An arginine stands on a strand in the midst of this binding site, with acidic side chains to one side and hydrophobic ones to the other. It belongs to the target, an archaeal ribosome maturation protein SDO1/SBDS C-terminal domain-containing protein, and the binder is a nanobody. All structures and binding effects described here are computed rather than measured.

Target sequence: MIPLSFEPIRIAFRIPAEAYGGAGKLLRKYMDKEEWLSNGDWACIIECPPGYASSLIGKVNGITNKAEIKEL

Starting nanobody: QVQLVESGGGLVQAGGSLRLSCAASGFTLSTASIRWYRQAPGKEREWVAAINGYGGIAYYADSVKGRFTISRDNAKNTVYLQMNSLKPEDTAVYYCNVVFLLSFDGSDEYWGQGTQVTVSA

Numbering runs sequentially along each chain, without an antibody scheme. The arginine is target R10. At the outset, binder S33 hydrogen-bonds to it and V99 rests against it, while binder R35 forms salt bridges with target E7 and E47. CDR2 follows target K29 to E34, and F104 of CDR3 lies across the strands near target F13.

Each mutant is built on the template, the best design so far. Its substitutions carry forward only if it replaces that template.

## Mutant 1: positions 33, 59 and 101

The binder bearing S33→P, Y59→N and L101→D is predicted to underperform the template by a wide margin. No reliable pose emerges, so only the old contacts offer clues. Proline lacks the hydroxyl with which S33 can bond to target R10 and E47, asparagine offers less surface than Y59 to target P8 and P49, and aspartate puts charge where L101 meets target I45.

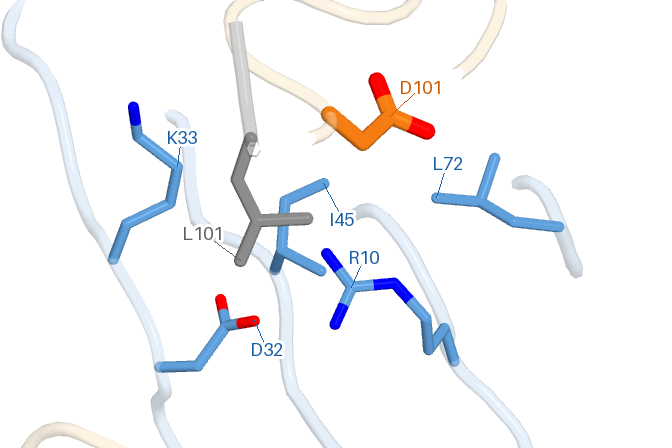
L101→D near target R10, K33 and I45, with the old side chain gray, the new one orange and target residues blue. Only one of the repeated predictions is pictured each time, with dashes for its possible hydrogen bonds; the discussion ignores those that don't recur across predictions.

## Mutant 2: positions 101 to 103

If L101→F, L102→Y and S103→G were made, predicted binding would improve. F101 keeps the backbone hydrogen bond to target K33 and spreads over R10, I45 and L72, whereas Y102 and G103 only graze the target. Broader hydrophobic coverage may outweigh the lost bond from binder residue 102 to target K33 and the lost salt bridge from binder D105 to target K70. This mutant becomes the template.

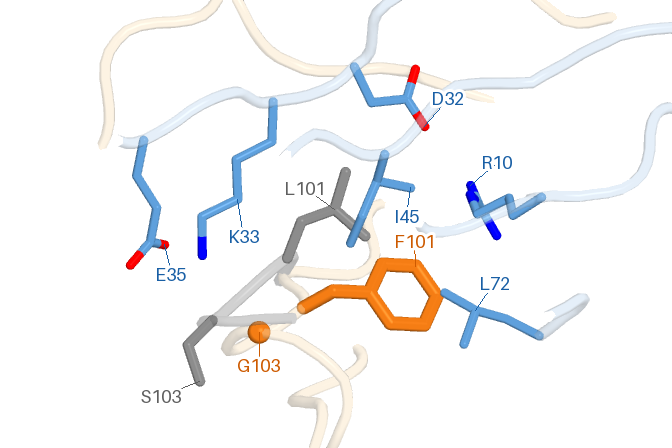
L101→F and S103→G beside target R10, K33, I45 and L72.

## Mutant 3: positions 31, 58 and 101

Put simply, T31→G, A58→T and F101→V make the modelled binder stick less tightly. Valine still meets target I45 and L72 but falls short of R10. Binder position 31 only brushes target D32 either way, and position 58 has no lasting contact. The lost packing is the visible difference, though it need not be the cause.

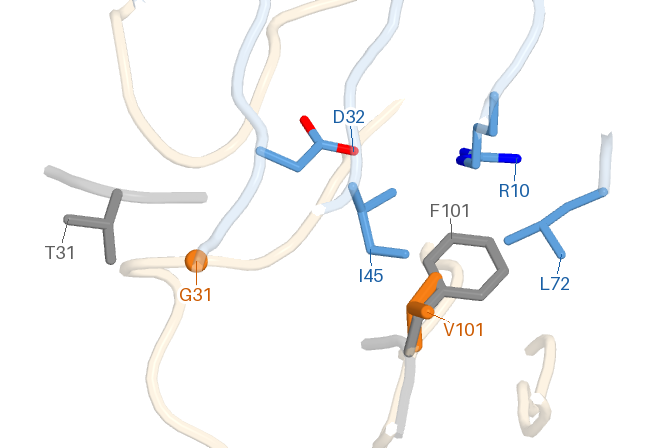
F101→V and T31→G with target R10, D32, I45 and L72.

## Mutant 4: positions 31 and 32

What T31→G and A32→W produce is tighter predicted binding. The binder's alanine makes no lasting contact, but tryptophan lies against target K33, whose long aliphatic stem suits an aromatic face. G31 remains marginal, and binder F101 gives up its backbone bond to that lysine. The new packing plausibly helps, and both substitutions enter the template.

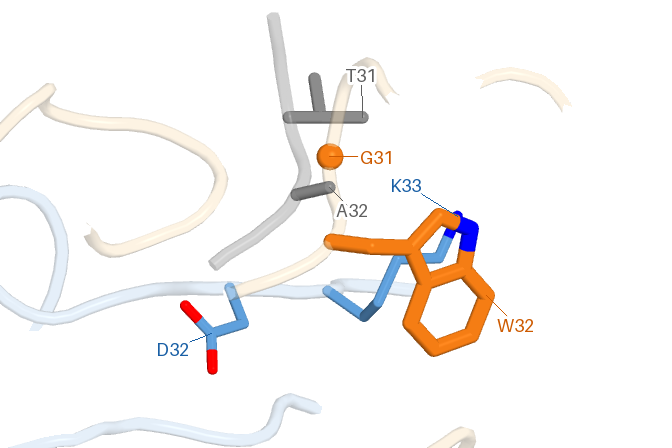
T31→G and A32→W beside target D32 and K33.

## Mutant 5: positions 52 and 53

The N52→E, G53→K variant's predicted grip is far looser than before, with no dependable pose. In the template, binder N52 bonds to the backbone of target K29, and the G53 backbone bonds to target D32. So close an approach may leave little room for long, charged side chains.

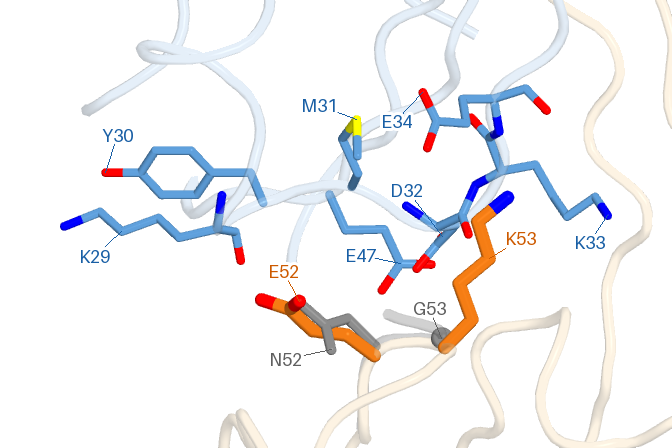
N52→E and G53→K laid onto the template's pose, near target K29, M31, D32 and E47.

## Mutant 6: positions 53, 57 and 99

Under G53→M, I57→F and V99→I, interaction with the target is predicted to be strongly disfavoured. The pose is again unresolved. Each substitution enlarges a residue already in contact: G53 with target D32, I57 with K29 and V99 with R10. Crowding is a reasonable guess, particularly since this mutant and the previous one both replace G53.

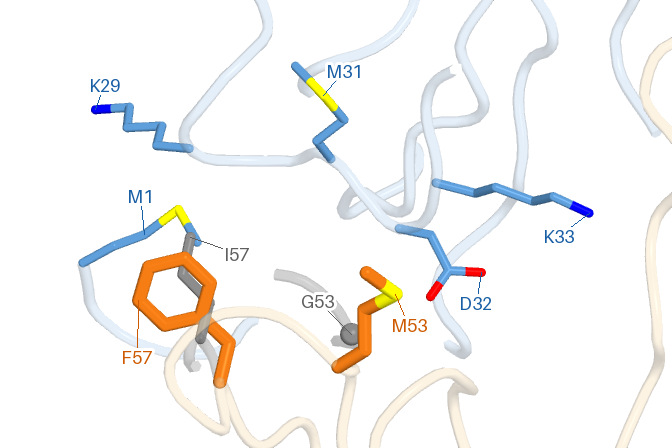
G53→M and I57→F near target K29, M31 and D32.

## Mutant 7: positions 33, 52 and 59

The binder bearing S33→R, N52→D and Y59→L falls far below the template in prediction and finds no convincing pose. Arginine replaces a small partner of target E47 with a bulky cation near R10. Aspartate cannot donate N52's hydrogen bond to the target K29 backbone, and leucine lacks the hydroxyl with which Y59 reaches the target E47 backbone. Any of these could contribute.

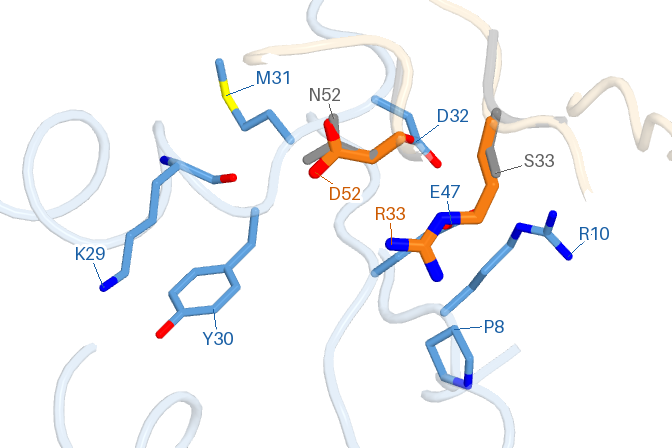
S33→R and N52→D laid onto the template's pose, near target R10, K29 and E47.

## Mutant 8: positions 54 and 59

If Y54→K and Y59→H were made, binding would be expected to weaken. K54 keeps the backbone pairing with target M31, extends it to D32 and forms a salt bridge with E34, but also approaches the like charge of R28. H59 still covers target P8 and P49 without bonding to E47, and binder N52 releases target K29. The added salt bridge apparently fails to repay these costs.

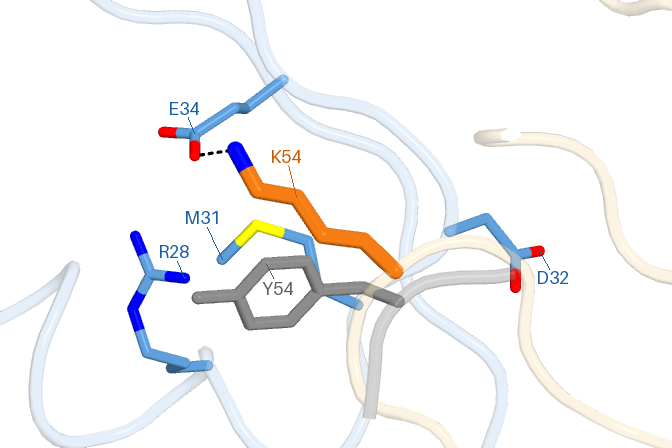
Y54→K among target R28, M31, D32 and E34.

## Mutant 9: positions 31, 54 and 99

Put simply, G31→R, Y54→E and V99→A make the binder stick much less tightly in the model. E54 loses tyrosine's packing and backbone pairing with target M31, A99 scarcely reaches target R10, and R31 only skims target D32. Binder N52 also loses its bond to target K29. The interface seems to thin in several places at once.

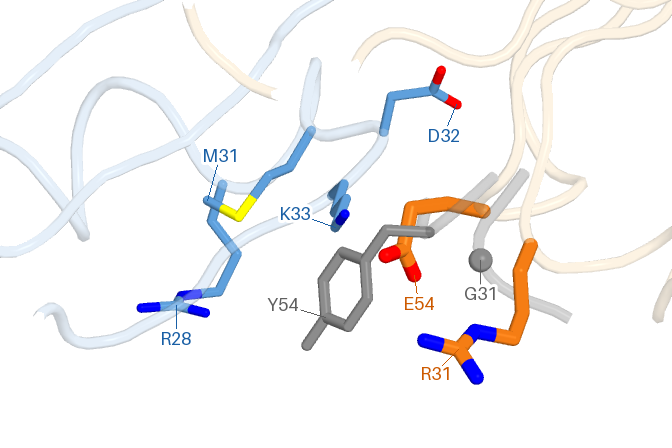
Y54→E and G31→R near target R28, M31, D32 and K33.

## Mutant 10: positions 33 and 99

What S33→R and V99→D produce is far weaker predicted binding, without a trustworthy pose. On paper the charges look complementary, with arginine replacing a partner of target E47 and aspartate a neighbour of target R10. A salt bridge needs room and suitable geometry, however, and the compact serine and valine may simply fit better.

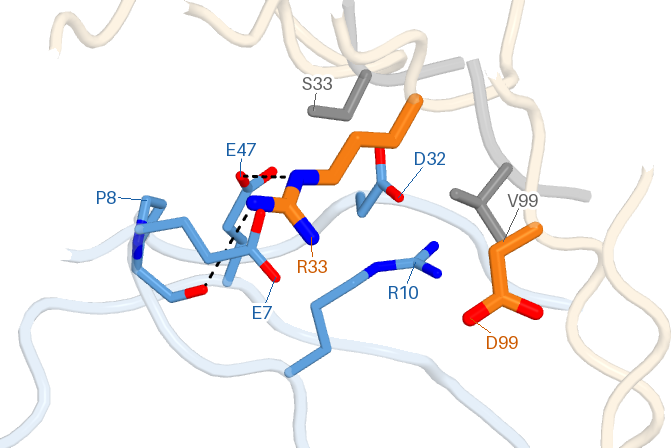
S33→R and V99→D near target E7, R10 and E47.

## Mutant 11: positions 50, 99 and 101

The A50→T, V99→I, F101→V variant's computed grip is looser than before. I99 rests on target R10 as valine does, V101 leaves that arginine, and T50 makes only glancing contact with target P8 and E47. Binder R35 loses its packing and backbone bond at target P8, which may outweigh new bonds from binder S33 and K65 to target D32 and S5, respectively.

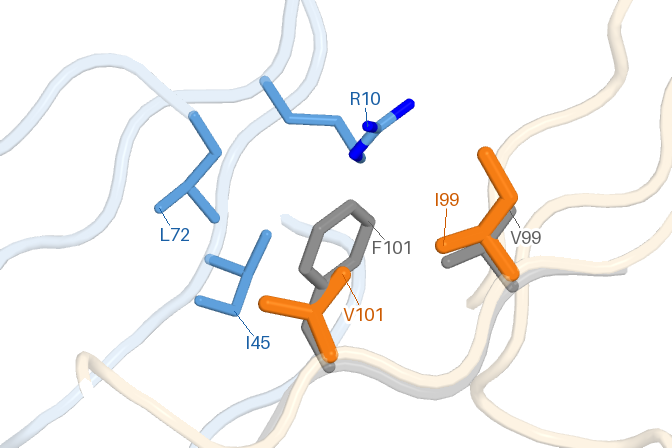
F101→V and V99→I beside target R10, I45 and L72.

## Mutant 12: positions 32, 54 and 101

Under W32→A, Y54→G and F101→L, the modelled interaction is strongly disfavoured. Alanine abandons target K33, and glycine keeps the backbone pairing with target M31 but not the packing. Leucine retains target R10 and I45 while losing L72. Hydrogen bonds appear elsewhere, including from binder S33 to target R10, but seem poor compensation for the missing aromatic surfaces.

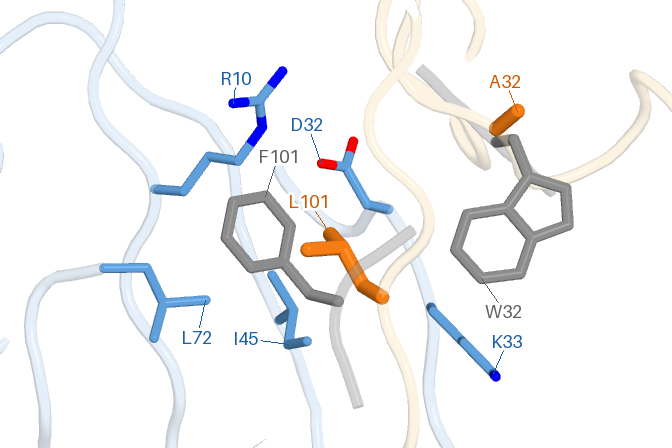
F101→L and W32→A near target R10, K33, I45 and L72.

## Mutant 13: positions 32, 54 and 101 again

The binder bearing W32→A, Y54→G and F101→V is predicted to perform far worse than the template. Valine covers target I45 and L72, but the packing on target K33 is gone, G54 hardly meets M31, and binder N52 and I57 both leave target K29. Since leucine and valine at 101 give similarly poor outcomes, suspicion falls on the shared removal of W32 and Y54.

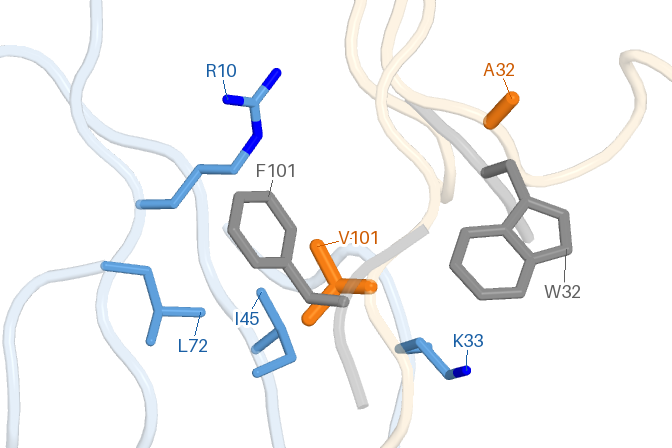
F101→V and W32→A near target R10, K33, I45 and L72.

## Mutant 14: positions 35 and 55

If R35→Y and G55→N were made, predicted binding would be severely compromised. Tyrosine hydrogen-bonds to target R10 and E47 and removes a like-charge encounter, but forfeits the salt bridges to E7 and E47. N55 gains a bond to the target K29 backbone while binder N52, G53 and Y54 lose their bonds to that stretch. Lost charge pairing and a disturbed CDR2 are both credible causes.

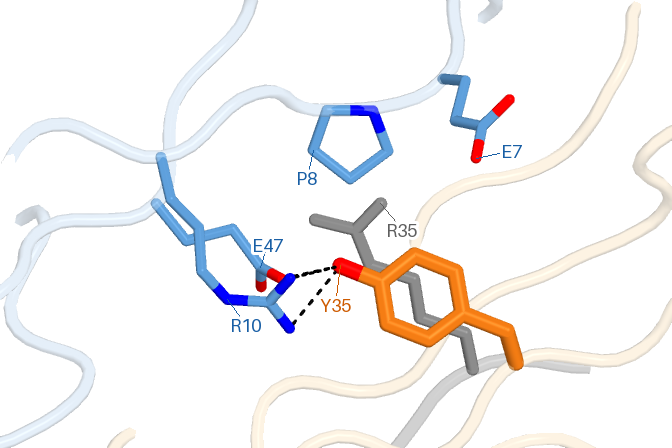
R35→Y among target E7, P8, R10 and E47.

## Mutant 15: positions 59 and 101

Put simply, Y59→W and F101→D make the binder stick less tightly, by prediction. Tryptophan adds contact with target Y30, C48 and Y52 but loses the bond to the E47 backbone. D101 still lies against target R10, I45 and L72, yet forms no salt bridge. Shielding an unpaired carboxylate from water is probably costly, and binder F104 also slips off target F13.

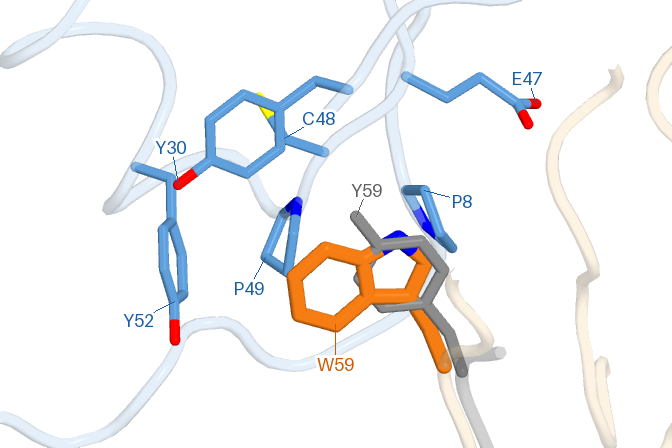
Y59→W beside target P8, Y30, E47, C48, P49 and Y52.

## Mutant 16: positions 54 and 59 again

What Y54→E and Y59→L produce is weaker computed binding. Here E54 preserves both packing and backbone pairing with target M31, and L59 stays on target P8 and P49. The evident loss is Y59's bond to the target E47 backbone, which is also missing with histidine and tryptophan. That pattern suggests a role for the hydroxyl, although no mutant tests it alone.

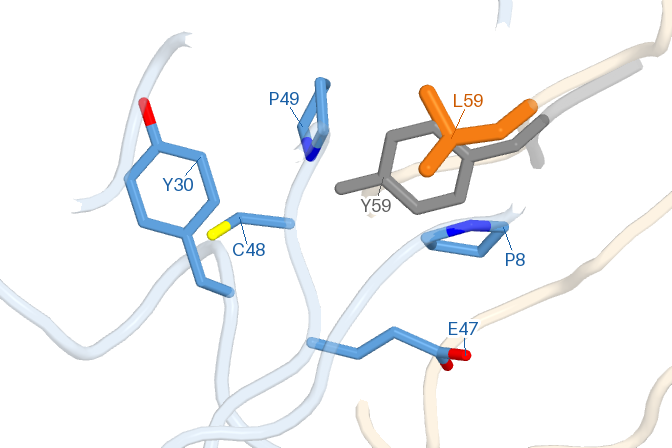
Y59→L beside target P8, E47 and P49.

## Mutant 17: positions 30 and 101

The S30→V, F101→V variant's predicted grip is tighter than before. V30 only brushes target K33, and V101 keeps I45 and L72 while leaving R10. Nearby, binder G31 gains backbone pairing with target K33 and binder S33 bonds to target R10, though binder Y54 loses its pairing with target M31. Because F101→V also occurs in poorer mutants, the gain may reflect a resettled CDR1 more than valine at 101 itself. The pair joins the template.

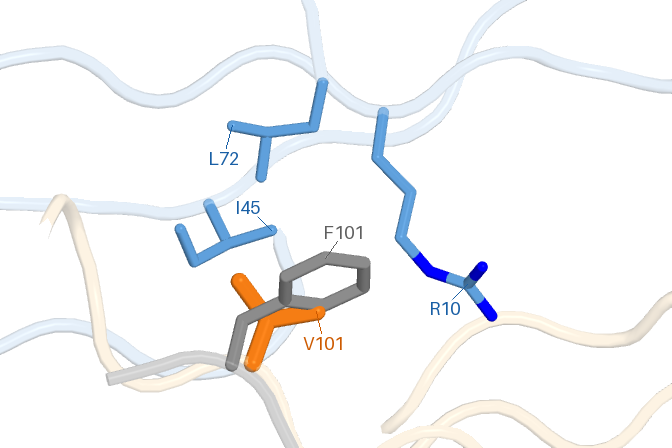
F101→V beside target R10, I45 and L72.

## Mutant 18: positions 35 and 104

Under R35→G and F104→W, interaction is predicted to be heavily disfavoured, and no pose can be trusted. Glycine removes the side chain that bridges target E7 and E47. Tryptophan must fit where phenylalanine already nestles among target A12, F13, R14, E68, I69 and K70. Either change could be responsible.

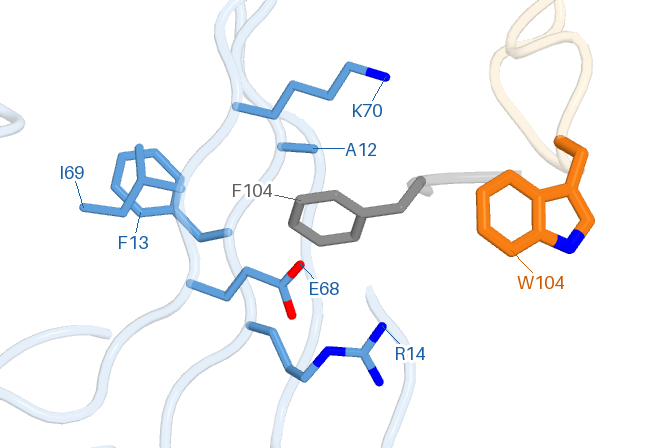
F104→W laid onto the template's pose, among target A12, F13, R14, E68, I69 and K70.

## What the target asks of a binder

The best design is mutant 17, which carries S30→V, T31→G, A32→W, L101→V, L102→Y and S103→G relative to the start. It is predicted to bind far better than the starting nanobody, with moderate confidence in the modelled interface.

Final nanobody: QVQLVESGGGLVQAGGSLRLSCAASGFTLVGWSIRWYRQAPGKEREWVAAINGYGGIAYYADSVKGRFTISRDNAKNTVYLQMNSLKPEDTAVYYCNVVFVYGFDGSDEYWGQGTQVTVSA

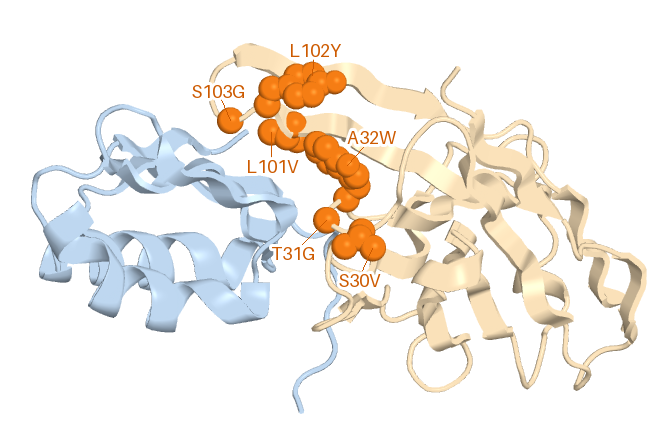
The final complex, with the target pale blue, the binder pale orange and side chains that differ from the start as orange spheres.

Because substitutions always come in groups, preferences at single positions remain inferences. At the charged centre, the predictions favour binder R35 between target E7 and E47, a small hydrogen-bonding S33 beside target R10 and E47, and a compact hydrophobic V99 against R10. Along target K29 to K33, they favour an amide at binder position 52, glycine at 53, and aromatic rings at 32 and 54, with G31 pairing backbone to backbone.

Binder Y59 suits target P8 and P49 while bonding to the E47 backbone. Position 101 appears to need a hydrophobic side chain for target I45 and L72, its best size depending on the other substitutions. Binder F104 on the strands, and framework Y37 and W47 around target E7, persist from start to finish but are not tested individually.

The predictions argue against bulk at binder positions 33 and 53, acids at 99 and 101, removal of R35, and stripping the rings from 32 and 54. They favour close packing and preserved hydrogen bonds over added charges that merely look complementary.